Our target is the single-stranded DNA-binding protein of Propionibacterium. The site is a face of beta strands with its adjoining loops, where aromatic side chains lie among acidic and basic ones.

Here is the target sequence: MDTNVSLSGYVGTAVEYTAAEGYSFATFRLATTPRIRRNGEWVDGETTWITVEASNRAADNAAASIHKGDPVIVVGRLQTKRWQGRDGEPRERLVLTALALGHDLARGTSQFTRTPRQSADRAASAAQEQPMTEPADADSSEGVHVA

We begin with this helical minibinder of 73 residues: GEDEIVEAAIKEFKKRFEKLVKEGDLDEEEIKKFAQEMAKELLKNGNMSKSQIFEFFRRAFDLREEYEEERKQ

Computed backbone of the complex, before any changes:
Amino acid sequence: MDTNVSLSGYVGTAVEYTAAEGYSFATFRLATTPRIRRNGEWVDGETTWITVEASNRAADNAAASIHKGDPVIVVGRLQTKRWQGRDGEPRERLVLTALALGHDLARGTSQFTRTPRQSADRAASAAQEQPMTEPADADSSEGVHVA
Amino acid sequence: GEDEIVEAAIKEFKKRFEKLVKEGDLDEEEIKKFAQEMAKELLKNGNMSKSQIFEFFRRAFDLREEYEEERKQ
């Protein structure tokens, strides 16, 4: 991976989501504003806008979970995309292809729901039927095992 | 090969999208809807793998975003 980054910021547009033919794609713009120390005080630096893309399960879950204005953390591969614009001029855009993303819990709370899988999720759901916390030593039942 | 299939689909999408935008006086939501429907139509006809479909949608969304940025300027 050429450039892996972790960025935090706010979702600046609604998540655009497309699902068809056994695939899913989601995209939104991320506003990231660094905190910079100047003259002994912390101030906001320049806001950077980055296009975030997600595919498949990450796209489905982002579309269901993330809304404009939400604080998020995104881990992924950062690339400069280049193309010729409609006016014939060269264009560039920073695109972050998400490997992982979620709400930034330093800035709020969220509620988690595990993504189902066909056969493995039946086993995991059975393990989670018990409302009390499962013992930490039941690691074989955390995901996909019969326990 | 795989690159040729995606490039052909993008070329056709670009052609249709630019024609739609040039001929219509559509608002932003209508353009978004038409772009999504055109992309889905081309995918049905394209025999693409899942990775090719993702690349196609990424590039199709880039073209629409480019158009919308031009309208803001």

Every structure and every effect described here comes from computation, not measurement. Each variant is compared with the parent sequence, meaning the best design so far, and substitutions are always in the binder. At the outset, the binder cannot be placed reliably on the target.

## Variant 1

K32G/F61M/R64T is predicted to diminish binding. It removes a positive charge from each of helices 2 and 3, along with an aromatic ring. Neither version docks convincingly, so contacts offer no explanation.

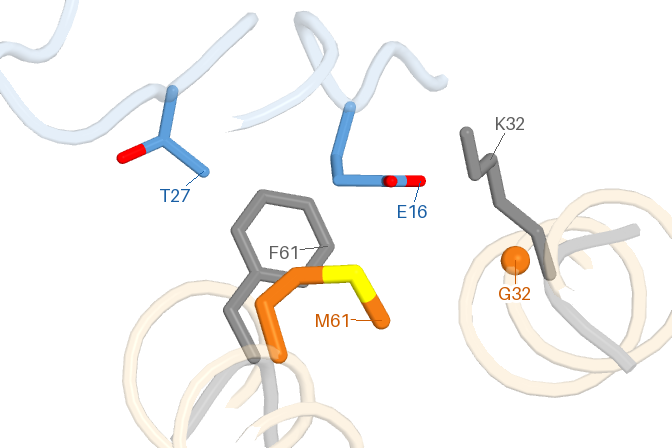
F61M and K32G near target E16 and T27, with old side chains in gray overlaid on the new pose, new ones in orange and target residues in blue. These views use one predicted model apiece and draw its polar contacts as dashes; a bond that most other predictions lack is treated as absent in the text.

## Variant 2

With E69M, computed binding stays about level. Trading an acid on helix 3 for a flexible hydrophobic chain leaves the placement uncertain, and the parent sequence stays.

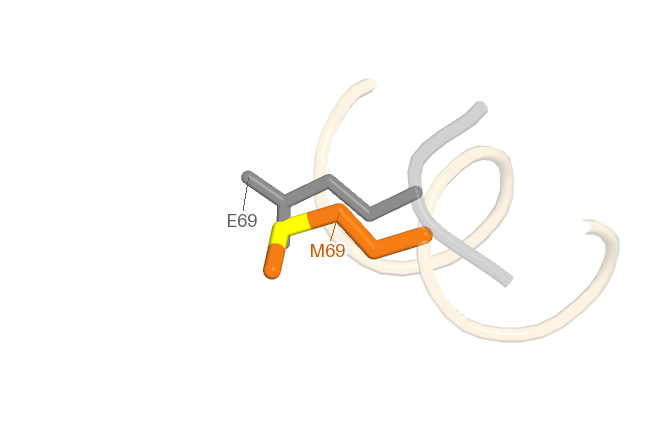
E69M, with no target residue near enough to be drawn.

## Variant 3

For L43E/E70D, computed binding goes down. A leucine on helix 2 becomes acidic and an acid on helix 3 gets shorter, with no dependable interface to interpret.

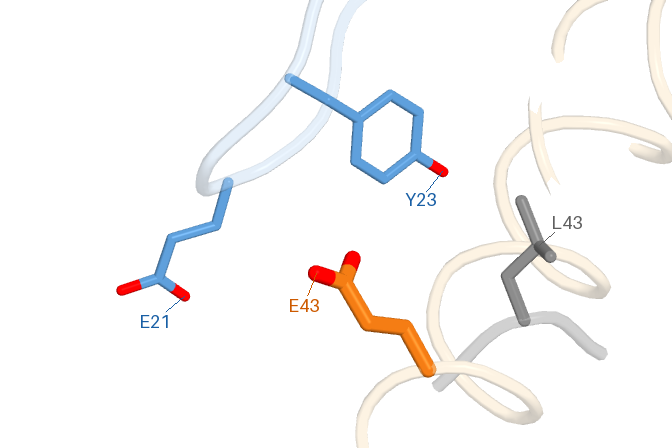
L43E beside target E21 and Y23.

## Variant 4

R58K/Y67V/E69G is predicted to diminish binding. All three lie on helix 3. Valine and glycine are poor helix formers, which might matter, but the binding geometry remains unresolved.

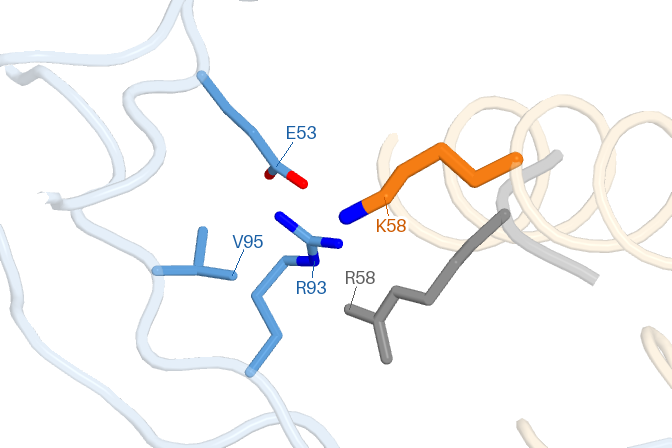
R58K with target E53, R93 and V95.

## Variant 5

F54R/F57M/E69A leaves predicted binding essentially unchanged. Helix 3 gives up two rings and an acid and gains an arginine, without settling on the target. None of this is carried forward.

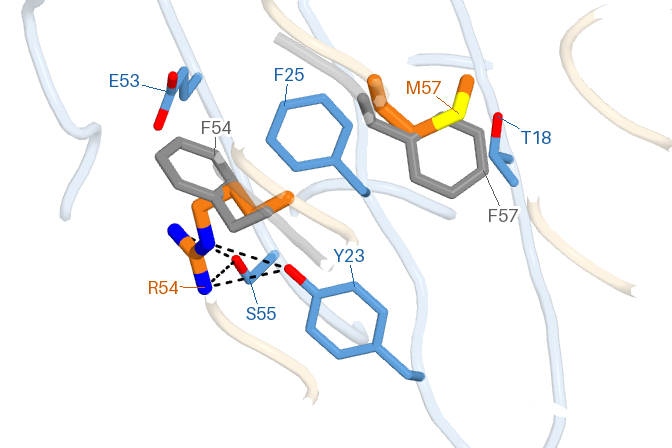
F54R and F57M among target T18, Y23, F25 and E53.

## Variant 6

With F57M/R64M/E66K, computed binding goes down. Two methionines and a charge reversal on helix 3 yield no trustworthy contacts, so the starting design is still our parent sequence.

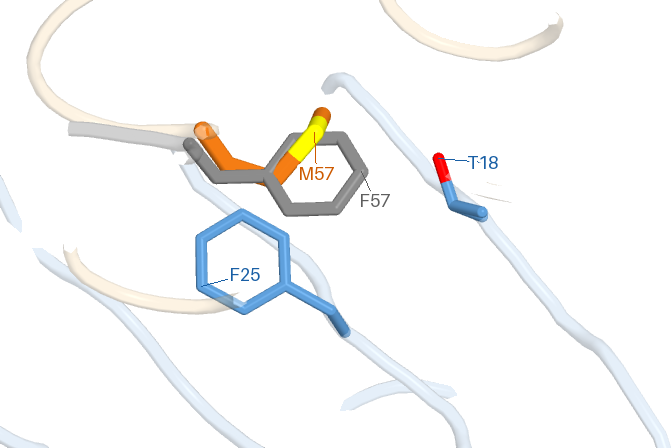
F57M near target T18 and F25.

## Variant 7

D62F is predicted to boost binding greatly. With aspartate at this helix 3 position there is no defined interface; with phenylalanine the binder docks, its new ring resting against target W83 and R93. An aromatic ring can pair well with both tryptophan and the flat, charged end of arginine, so it plausibly supplies an anchor that a small, strongly hydrated acid cannot. This becomes the parent sequence.

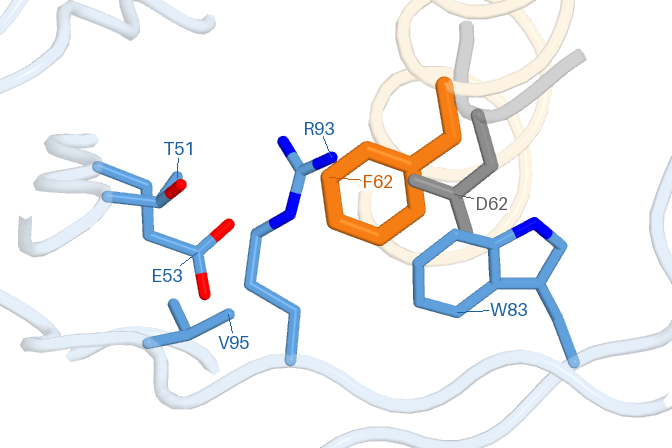
D62F among target T51, E53, W83, R93 and V95.

## Variant 8

Computed binding goes down with V21E/Q36Y/R59M. On helix 1, the valine only grazes target R86, whereas the glutamate forms a salt bridge with it. Position 59 leans on target W83 either way. On helix 2, however, Q36 hydrogen-bonds to target E16, T18 and the Y17 backbone, and tyrosine exchanges those bonds for packing on target A20.

The binder also shifts, and its E18 loses a salt bridge to target R86. The lost polar contacts may outweigh the gains, though we cannot blame any one substitution.

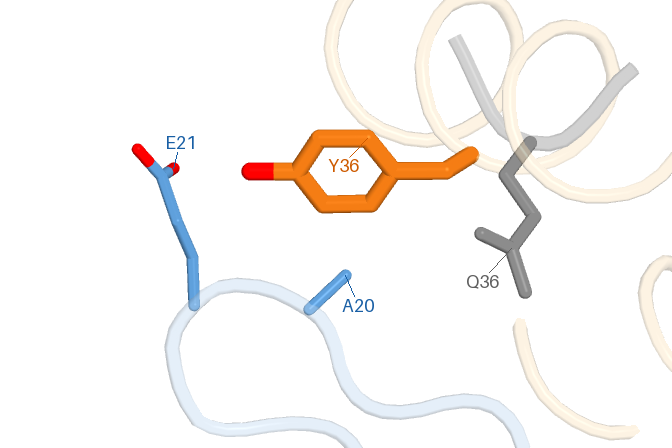
Q36Y near target A20 and E21, with the old binder overlaid on the new pose.

## Variant 9

E65F is predicted to diminish binding sharply. In the parent sequence, this helix 3 glutamate forms salt bridges with target R29 and R93. Phenylalanine can make neither, and the docking becomes uncertain. This pair of arginines appears to need an opposite charge more than another ring.

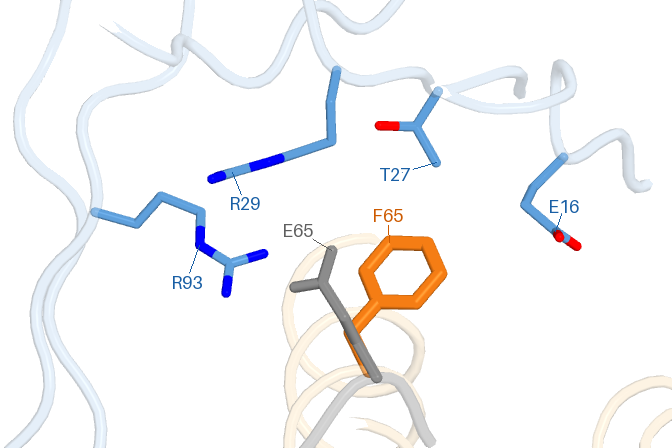
E65F with target E16, T27, R29 and R93.

## Variant 10

With E66Q, computed binding goes down steeply. E66, on helix 3, hydrogen-bonds to target W83 and the backbone of target R86, and also packs against that arginine. Glutamine is similar in size but neutral, and the binder no longer has a reliable position. The negative charge may be useful beside this basic loop residue.

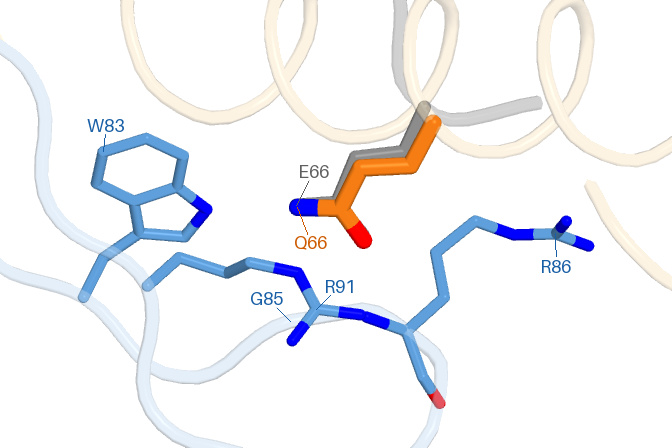
E66Q overlaid on the earlier pose, beside target W83, G85, R86 and R91.

## Variant 11

F57M, now alone, is predicted to diminish binding greatly. The helix 3 phenylalanine lies against target T18 and F25; methionine keeps the first but touches target Y23 in place of the second. The binder shifts, and its K32 and Q36 lose their contacts with target E16. The rigid ring probably helps hold the binder in register across the strands.

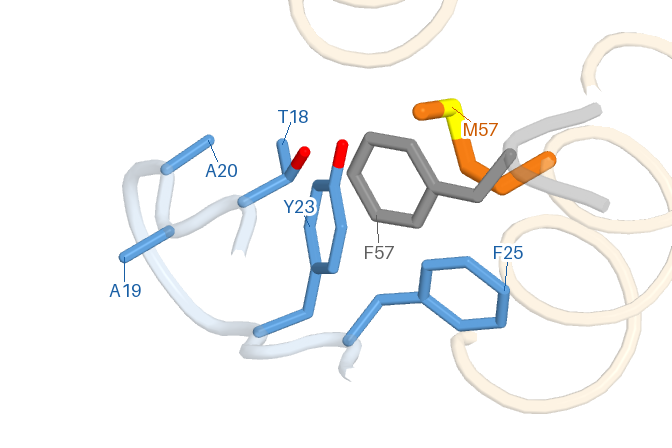
F57M among target T18, A20, Y23 and F25.

## Variant 12

For E18Q/R58Y, computed binding goes down a long way. In the parent sequence, E18 on helix 1 pairs with target R86, while R58 on helix 3 pairs with target E53 and packs along target F25 and K81. The variant removes a like-charge approach to that lysine, but also both salt bridges, and has no credible docking. Either loss could be responsible.

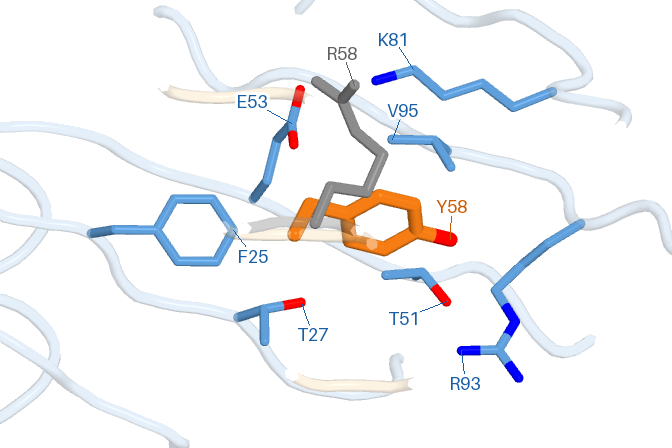
R58Y with target F25, E53, K81 and their neighbors.

## Variant 13

F61Y/E66Q/E70D, all on helix 3, is predicted to diminish binding. Y61 packs on target E16 and T27 as the phenylalanine does, and D70 preserves the salt bridge to target R86. Q66 keeps the hydrogen bond to the target R86 backbone but loses the one to target W83, while binder Q36 loses its bond to target E16.

Notice that the drop is milder than with E66Q alone, and the binder stays docked. The cost of that substitution seems to depend on its surroundings.

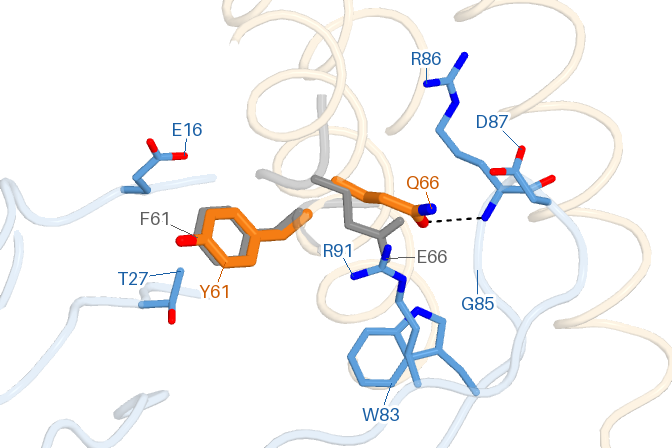
E66Q and F61Y with target E16, T27, W83, R86 and R91.

## Variant 14

Computed binding goes down heavily with S51Q/R58M/F62L, and the placement becomes unreliable. Of these helix 3 residues, S51 has no consistent target contact. Methionine at 58 cannot form the salt bridge to target E53, and leucine at 62 lacks the flat face that meets target W83 and R93. These two are the likelier causes, though their effects cannot be separated.

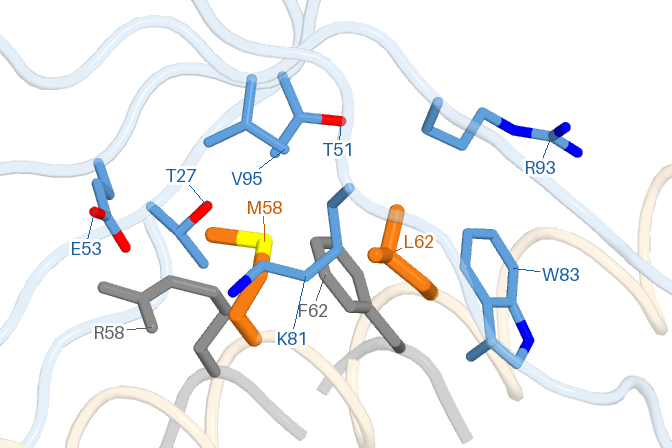
R58M and F62L near target E53, K81, W83 and R93.

## Variant 15

N45G/R59Q/L63I is predicted to boost binding. Position 45, on helix 2, makes no lasting target contact in either form. On helix 3, Q59 retains the arginine's packing against target W83 without its charge, and I63 touches target G85 as well as target R86, the leucine's partner.

Elsewhere, binder K14 gains a hydrogen bond to the target Q84 backbone and binder F57 reaches target Y23, while hydrogen bonds to target E16 and W83 disappear. A closer fit to the loop may help, but the contact changes are mixed. All three substitutions join the parent sequence.

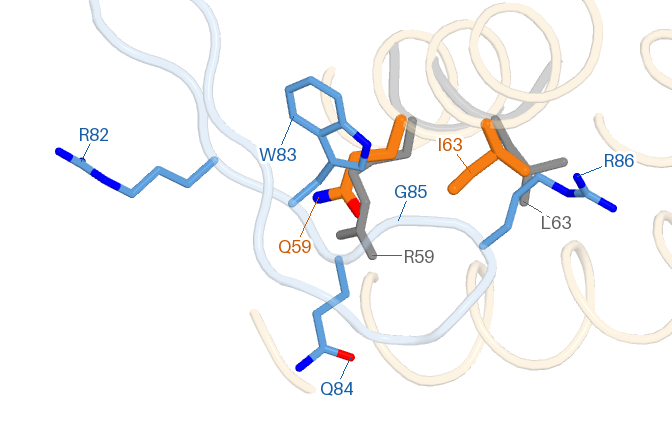
L63I and R59Q along target R82 through R86.

## Variant 16

With I53K/F54R, computed binding goes up. On helix 3, K53 keeps the isoleucine's contact with target Y23 and adds a hydrogen bond to the target E21 backbone. R54 still lies against target Y23 and F25, trading the phenylalanine's contact with target S55 for a salt bridge to target E53.

Long basic side chains seem to suit this spot because their stems pack while their tips make polar bonds. Binder E69 loses its salt bridge to target R29, but the pair is carried forward.

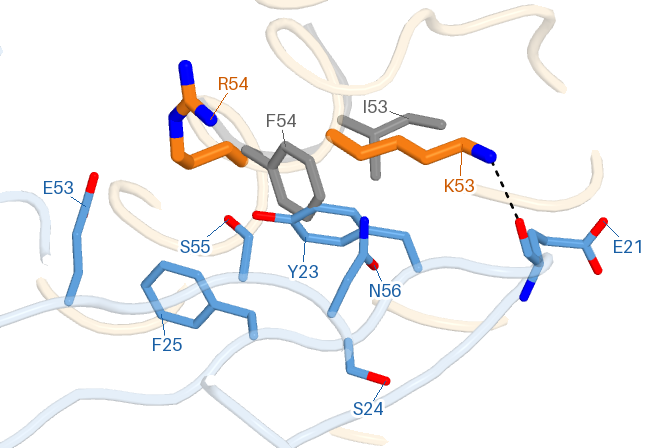
F54R and I53K among target E21, Y23, F25, E53 and S55.

## Variant 17

V21I/L43R is predicted to diminish binding severely. Position 21 only brushes target R86, before and after. On helix 2, L43 skims target A20 and E21, whereas arginine forms a salt bridge with that glutamate. Yet along the same helix, K32, Q36 and K40 lose contacts with target E16, Y17 and A20, respectively. The new pairing may come at the expense of how the helix sits, and the parent sequence is kept.

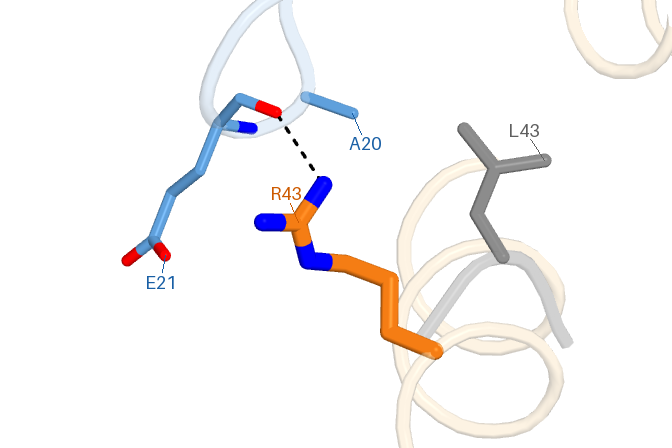
L43R beside target A20 and E21.

## What the target asks of a binder

The best design carries N45G/I53K/F54R/R59Q/D62F/L63I. Its interface is confidently modelled, and its predicted binding is far better than at the start.

Here is its sequence: GEDEIVEAAIKEFKKRFEKLVKEGDLDEEEIKKFAQEMAKELLKGGNMSKSQKREFFRQAFFIREEYEEERKQ

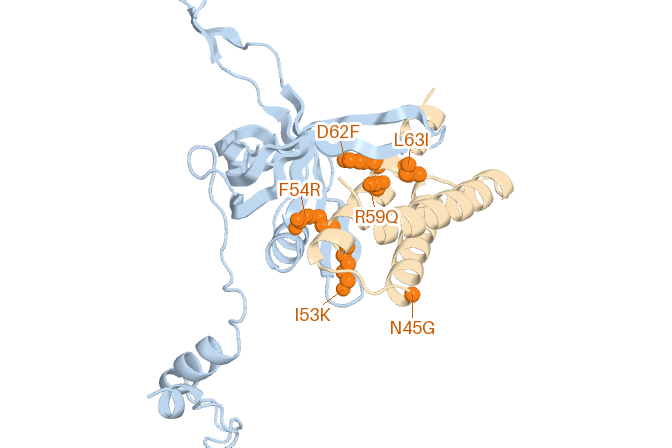
The final complex, with the target in pale blue, the binder in pale orange and side chains that differ from the start as orange spheres.

The predictions favor an interface built on helix 3, with aromatic rings at its center: phenylalanine at 62 against target T51, W83 and R93, and at 57 against target T18, Y23 and F25. Around these they favor matched charges. Glutamate at 65 meets target R93, and glutamate at 66 meets target R86 and R91. Long basic residues at 53, 54 and 58 suit the patch around target Y23, F25 and E53, although that evidence comes from combined substitutions.

They disfavor replacing the central rings with aliphatic chains, neutralizing the acids at 65 or 66, and adding a salt bridge at the rim if helix 2 loses its hold on target E16 and Y17 in the exchange.